# Minibinder variants against a Methanocella universal stress protein

Target, the universal stress protein UspA and related nucleotide-binding protein from Methanocella (possibly one domain of it): MYKNILIPVDDQEQSYAAIRVAGMMAACDKARVTLFHVRKPPQEVVTDIVTENKLFALPLKERESRMFAKCRDILMAFGVEPKVKVVESENVAATILDECSSGAYDVIIMGHRGRKALKQLLLGSVANGVLTESPCPVILVHVPKE

Starting minibinder, 81 residues: GVVRVIRQDGSSVVMGKEYPEKAMEVLEAVPNDNDIEPLEKLEKEVTEANKNAEPEFEIKVNPKITLRQILYILVMILLSQ

Here is the predicted structure of the unmutated complex.
């Protein structure tokens, strides 16, 4: 069904749920999987972001490495070896949409942190932007444990 | 578990553990979108059977995802559990 899957990820439980869904589908279809992380640049003139303040600065490479290792571990349970792509941008949704437009992806699979309120599923701004404006098929994964 | 796929218009397709094998048979018998009636019948059957169940997974899709693809997604998730 799908042969080239784009998975935007961050270090959140909903992202790992999306990875599990993608792993199941990629194993069945022998699809390529691309893990896509948008890294926000450091905030301007904020001492805890661009300074040597160790209390507030976990190295980005180390956090990303832990995140990708967990994603890889989940996908390896399905026999899937992903490609990894990181792009720096302040606008997460726009960057995801640009990747979808420029790549040969058949589907975007991503997690979202929507909360149910008044019997409705409320989407965050990134998830809503991707769902609404994507040029390709979109699957948003939510596990209702909250 | 039960899995629900929600379209942007608010409509849903819901499938439980008892349907994935039947659904796969229907998907294989209708290999393209030229005859969608068997898929629509399946959609109605599985969703009615599970309309009161509490879903383990909720999935939201944009309009570019077809009914065939929705049913495929549901089958893959349920067979992998």
């Amino acid at each position: 069904m799908y042969k080239n899957i784009l998975i935007p990820v961050d270090d959140q439980e909903q992202s790992y749920a999306a990875i599990r869904v993608a792993g199941m589908m990629a194993a069945c279809d022998k699809a390529r999987v691309t893990l896509f992380h948008v890294r926000k640049p450091p905030q301007e003139v904020v001492t805890d972001i661009v300074t040597e303040n160790k209390l507030f600065a976990l190295p980005l490479k180390e956090r990303e490495s832990r995140m990708f290792a967990k994603c890889r571990d989940i996908l390896m349970a399905f026999g899937v070896e992903p490609k990894v792509k990181v792009v720096e941008s302040e606008n997460v949704a726009a960057t995801i949409l640009d990747e979808c437009s420029s790549g040969a992806y058949d589907v975007i699979i991503m997690g979202h942190r929507g909360r149910k309120a008044l019997k409705q599923l409320l989407l965050g701004s990134v998830a809503n932007g991707v769902l609404t404006e994507s040029p390709c098929p979109v699957i948003l994964v939510h596990v209702p444990k909250e | 578990g039960v899995v629900r796929v929600i379209r942007q218009d608010g409509s849903s397709v819901v499938m439980g553990k008892e349907y994935p094998e039947k659904a796969m048979e229907v998907l294989e018998a209708v290999p393209n979108d030229n005859d969608i009636e068997p898929l629509e019948k399946l959609e109605k059957e599985v969703t009615e059977a599970n309309k009161n169940a509490e879903p383990e997974f909720e999935i939201k899709v944009n309009p570019k995802i077809t009914l065939r693809q929705i049913l495929y997604i549901l089958v893959m998730i349920l067979l992998s559990q």

The site centred on the target strand from V138 to H142. Strand 3 of the binder paired with it, and binder E58, K60 and the loop residue N62 made backbone hydrogen bonds to target H142, L140 and V138, respectively. Binder K64 and I65 covered the area around target P137. Binder helix 3 lay across target V21, M24, M25, C28 and D29 and reached M1 and Y2 at the target's N terminus.

All structures and changes in binding described here were computed, and none was measured. Each variant was made from, and compared with, the best design so far, called the incumbent.

1. E58L came out far behind the starting design in the prediction. On binder strand 3, E58 had formed a salt bridge with target K116 as well as its backbone bond to target H142. Leucine cannot pair with a charge, which may have contributed, but the variant could not be placed reliably on the target, so its contacts were unknown.

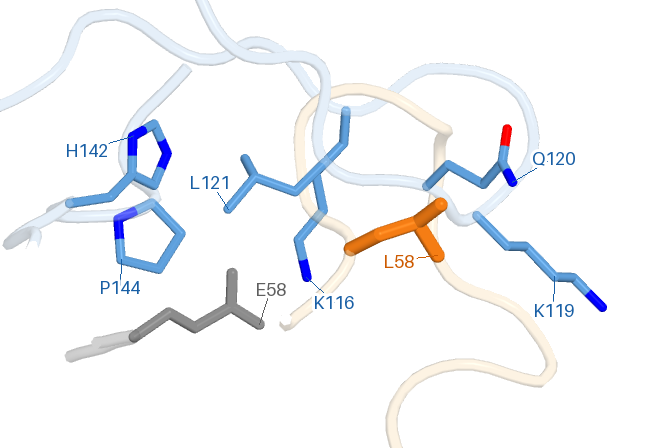
E58L laid onto the earlier design's pose, with the old side chain in gray, the new one in orange and target residues, including K116, H142 and P144, in blue. Dashes in these pictures mark polar contacts in a single prediction; some don't hold up in repeat predictions, and the text doesn't count them.

2. With E58H, predicted affinity was again far lower. Histidine is polar but lacks the negative charge that had complemented target K116, and no dependable binding mode emerged. Polarity alone seemed insufficient at this position, and the starting design remained the incumbent.

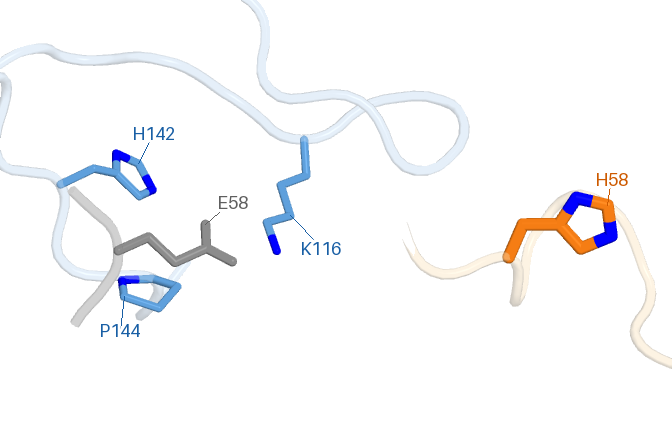
E58H laid onto the earlier design's pose, near target K116, H142 and P144.

3. V61G + R68E made the modelled interface deteriorate severely. V61 on binder strand 3 had rested against target I139, whereas R68 on helix 3 had only grazed target M1. Glycine removes a hydrophobic side chain and tends to loosen a strand, while glutamate reverses the charge of arginine. The variant's placement was uncertain, and either edit could have been responsible.

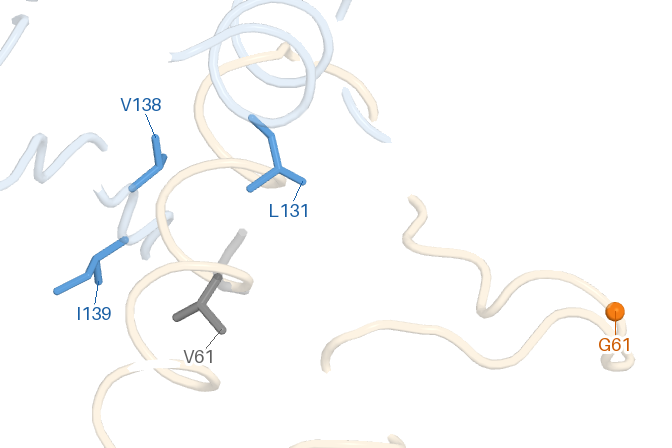
V61G superimposed on the earlier design's pose, with target L131, V138 and I139.

4. E56D left predicted affinity about the same. In a binder loop, the glutamate had brushed target V143 and P144, and the shorter aspartate brushed only P144. Keeping the charge at such a peripheral position probably changed little. The edit was not carried forward.

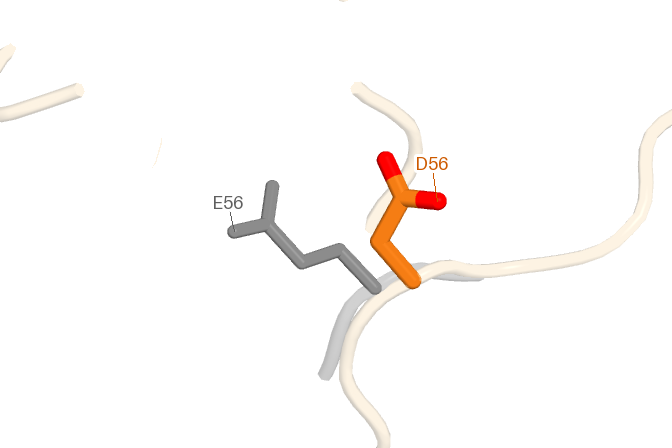
E56D, with no target residue close enough to be drawn.

5. I65V came out ahead in the prediction. In the loop after binder strand 3, isoleucine had contacted target P137 and I139, while valine kept only P137. Valine is similarly branched and hydrophobic but one carbon smaller, so it may have fitted more easily, although the contacts alone did not explain the gain. This variant became the incumbent.

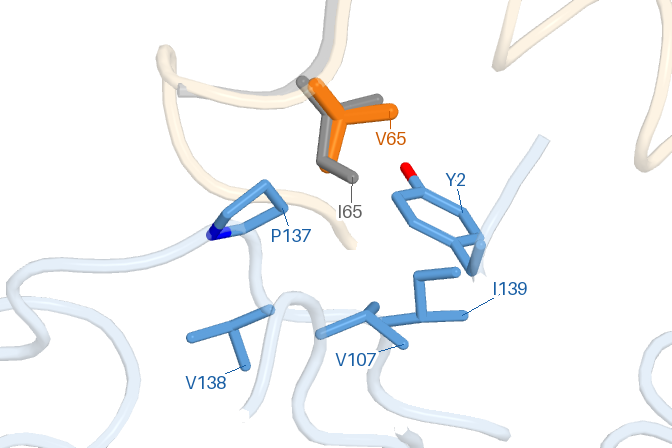
I65V among target Y2, V107, P137, V138 and I139.

6. I59V finished about level with the incumbent in the prediction. Both side chains lay against target V141 from binder strand 3, suggesting that valine supplied enough nonpolar surface there. Elsewhere, binder M76 replaced I73 in touching target M25. The incumbent kept I59.

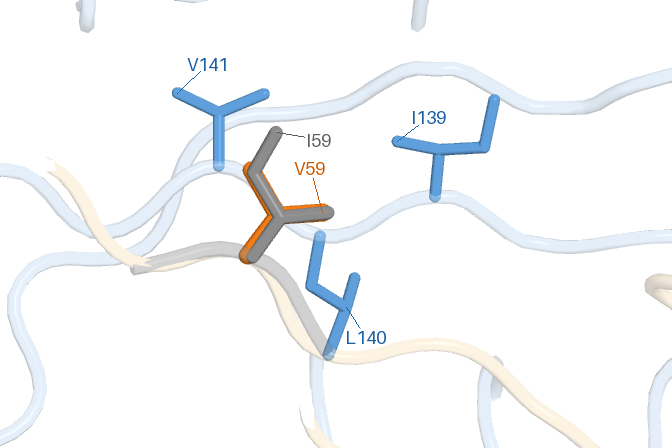
I59V beside target I139, L140 and V141.

7. For I59L + K64W, predicted affinity was far lower. Binder I59 had contacted target V141, and K64 had stretched along the target loop of P135, C136 and P137. No trustworthy complex was obtained for the variant. Leucine favors strands less than isoleucine does, and tryptophan is much bulkier than lysine, but these possible costs could not be separated.

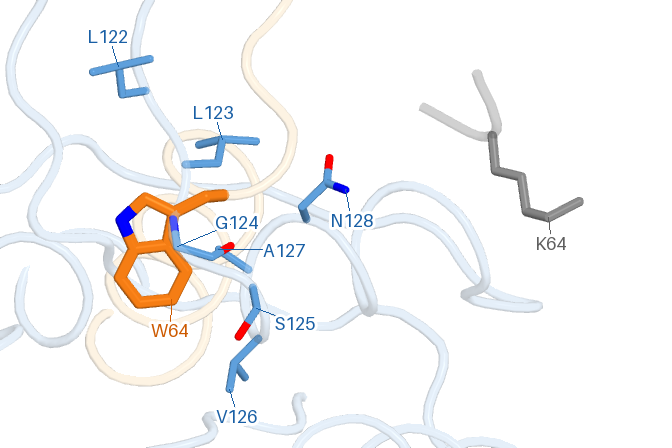
K64W laid onto the earlier design's pose, with target residues L122 through N128.

8. N62M caused a large deterioration of the modelled interface. From its binder loop, asparagine had nestled against target L131, P137 and V138, with its side chain hydrogen-bonded to the backbone of target C136 and V138. Methionine kept only the L131 contact and the backbone-to-backbone bond with V138. Binder V61 also lost target I139, and binder K64 lost target P135 and C136. The asparagine amide, which can both donate and accept hydrogen bonds, probably anchored this whole stretch.

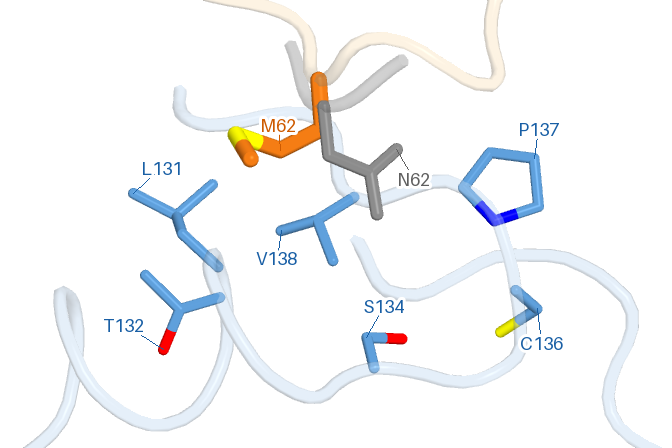
N62M with target L131, S134, C136, P137 and V138.

9. V65Y + Y72L fell far behind in the prediction. Binder V65 had sat against target P137, and Y72 on helix 3 had touched target M1 and hydrogen-bonded to target D29. A tyrosine may have crowded the loop position, and leucine has no hydroxyl to offer D29. With the edits made together and the binding mode unresolved, neither explanation could be confirmed.

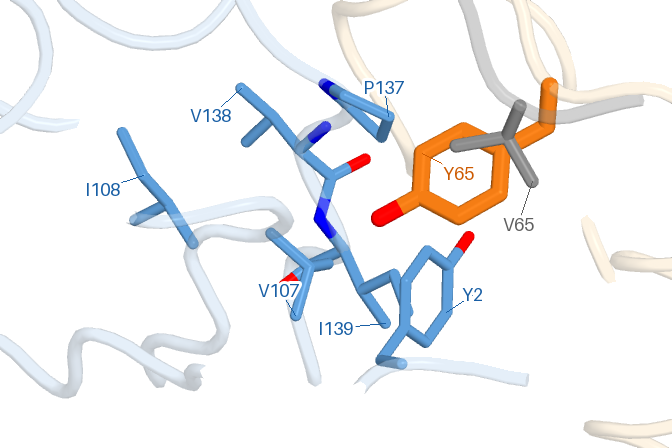
V65Y superimposed on the earlier design's pose, near target Y2, V107, P137 and I139.

10. With F57M, the modelled interface improved. In the incumbent, F57 on binder strand 3 had made only glancing contact with target A17, although it had met target V143 in the starting design. Methionine settled against target V141 and V143, perhaps because a flexible chain could follow that surface better than a rigid ring. The new incumbent carried I65V + F57M.

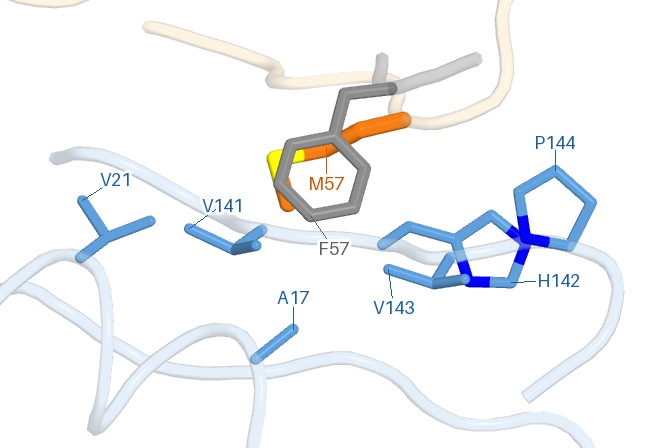
F57M among target A17, V21, V141 and V143.

11. Q69L gave a much lower predicted affinity. On binder helix 3, Q69 had lain against target M1 and Y2 and, in this incumbent, hydrogen-bonded to Y2. A leucine side chain cannot make that bond, which was a plausible cause, though the variant's position on the target was too uncertain to show its contacts.

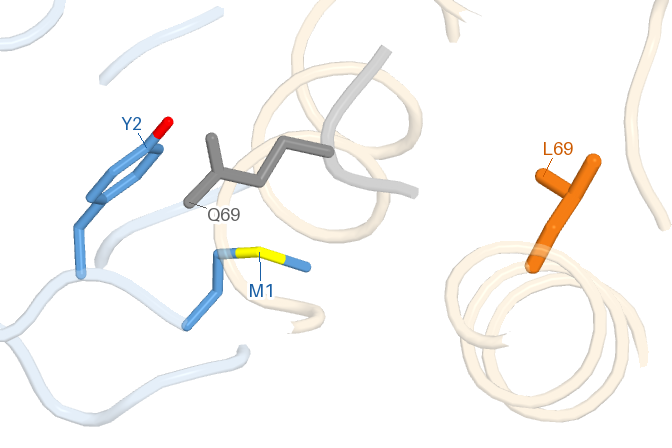
Q69L laid onto the earlier design's pose, beside target M1 and Y2.

12. E58A ended far behind the incumbent in the prediction, with no reliable bound arrangement. By this stage binder E58 showed only its backbone bond to target H142, which alanine could in principle keep. The salt bridge to target K116 therefore could not fully explain why leucine, histidine and alanine all fared badly. Glutamate may have mattered to overall electrostatics or to the binder's own structure.

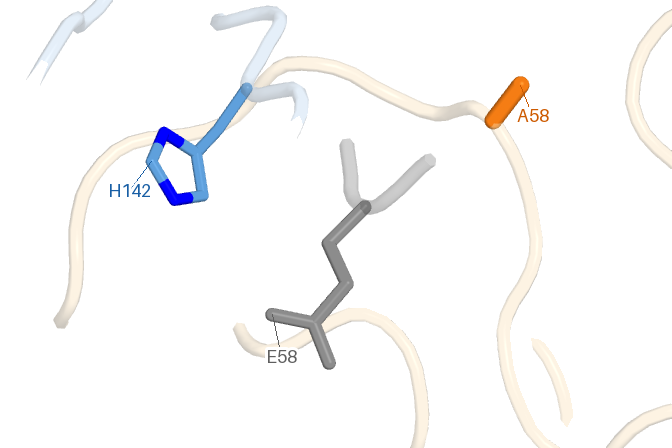
E58A superimposed on the earlier design's pose, next to target H142.

13. After K60M, predicted affinity was essentially unchanged. Like lysine, methionine on binder strand 3 touched target L140 and bonded to its backbone, and it also reached target L121 and L123. The wider hydrophobic contact brought no clear benefit, suggesting that the shared backbone pairing mattered more. K60 was retained.

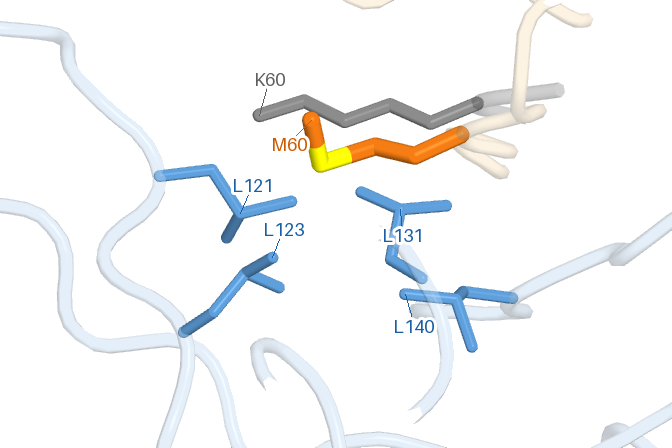
K60M with target L121, L123, L131 and L140.

14. K64H roughly tied with the incumbent in the prediction. Histidine preserved the binder loop's contacts with target P135, C136 and P137 and added a hydrogen bond to the backbone of target S134. That bond may have done little more than replace one to water. The edit was not adopted.

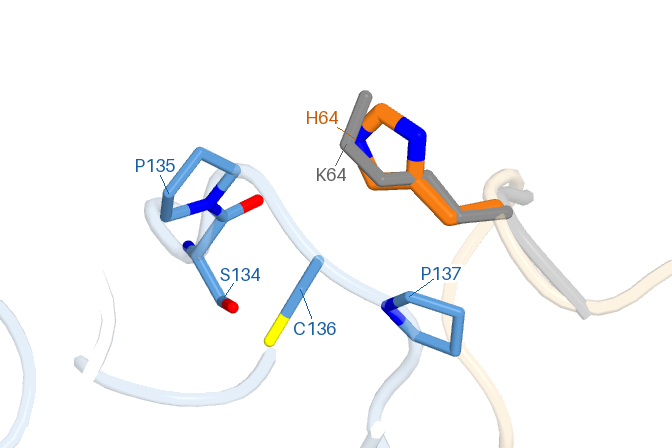
K64H alongside target S134, P135, C136 and P137.

15. I77F lowered predicted affinity. Both side chains contacted target V21 from binder helix 3, so the larger ring gained no new partner. The space between the binder and target helices may have suited a smaller residue, though the contacts did not establish this.

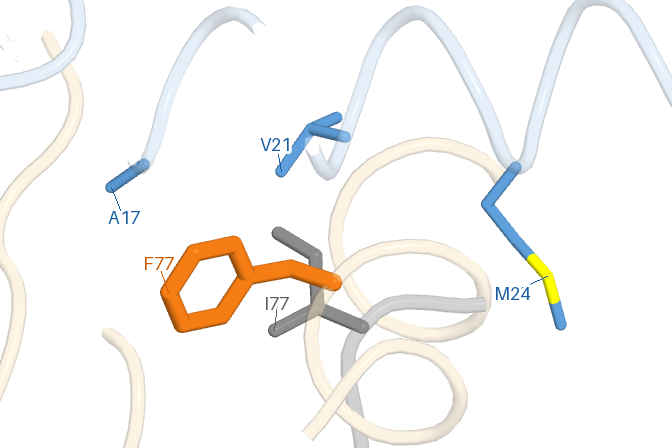
I77F near target A17, V21 and M24.

16. With I59F + I73V, the modelled interface deteriorated sharply. On binder strand 3, F59 kept target V141 and added target V21 and I139, while V73 on helix 3 kept target M25 but lost I139. The binder shifted, its M57 leaving target V141 and V143 and its Q69 no longer resting on target M1. The ring may have acted as a wedge, or the shorter valine may have left the helix less well supported, but neither edit was tested alone.

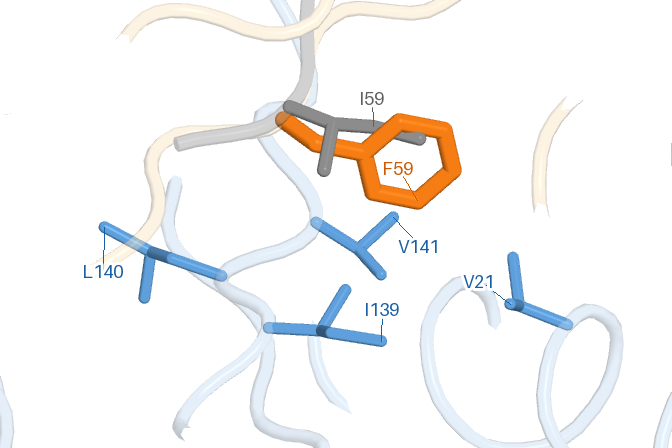
I59F among target V21, I139, L140 and V141.

17. Q69E + I77A came out ahead in the prediction and became the incumbent. On binder helix 3, E69 kept the glutamine's contacts with target M1 and Y2, including the hydrogen bond to Y2, while A77 only skimmed target V21. Binder Y72 gained packing against target M25 and D29, and binder M76 against M25. Binder V61 lost target I139, and binder I73 lost target M25. Alanine may have let the helix settle differently, and glutamate may have been a better hydrogen-bond acceptor, but the gain belonged to the pair.

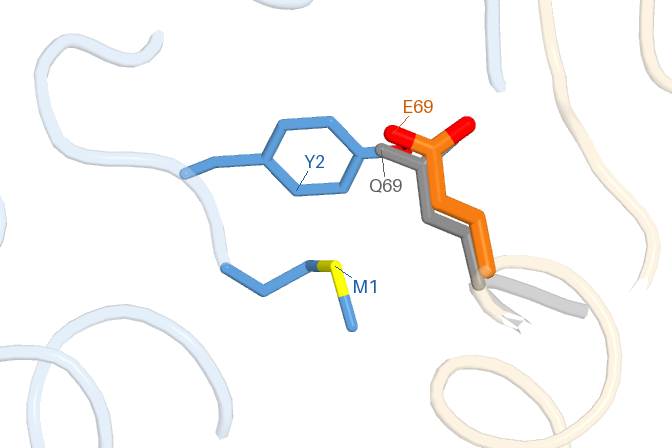
Q69E beside target M1 and Y2.

The best design overall carried F57M + I65V + Q69E + I77A. It came out far ahead of the starting design in the prediction, and its interface was modelled with confidence.

Final sequence: GVVRVIRQDGSSVVMGKEYPEKAMEVLEAVPNDNDIEPLEKLEKEVTEANKNAEPEMEIKVNPKVTLREILYILVMALLSQ

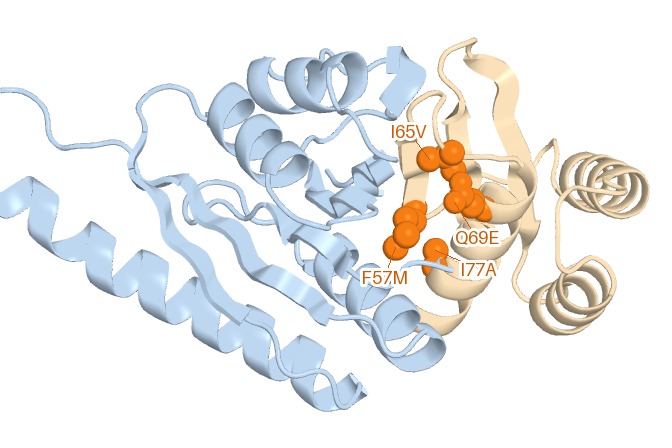
The whole final complex, with the target in pale blue, the binder in pale orange and the side chains that differ from the start as orange spheres.

Against this target, the predictions favored a binder strand paired with target V138 to H142 through the backbone of binder positions 58, 60 and 62. They favored glutamate at 58, for reasons the contacts did not settle, and asparagine at 62, whose side chain bonded to the target backbone. Beside that pairing, they favored moderately sized hydrophobic residues on the binder: methionine at 57 against target V21, V141 and V143, isoleucine or valine at 59 against target V141, and valine at 65 against target P137. Binder position 60 accepted lysine or methionine, and 64 lysine or histidine.

On binder helix 3, the favored arrangement had a hydrogen-bonding side chain at 69 for target Y2, best as glutamate combined with alanine at 77. It also retained binder Y72 bonded to target D29, I73 on target I139, and M76 across target M24, M25 and C28, although none of these was tested singly. The predictions argued against replacing binder E58 or N62, and against leucine at 69 or phenylalanine at 77. Large aromatics at 59, 64 or 65 and glycine at 61 also looked unfavorable, but only on the evidence of paired edits. Overall, the predictions favored preserving the polar anchors and fitting compact or flexible side chains around them over adding bulk to gain contacts.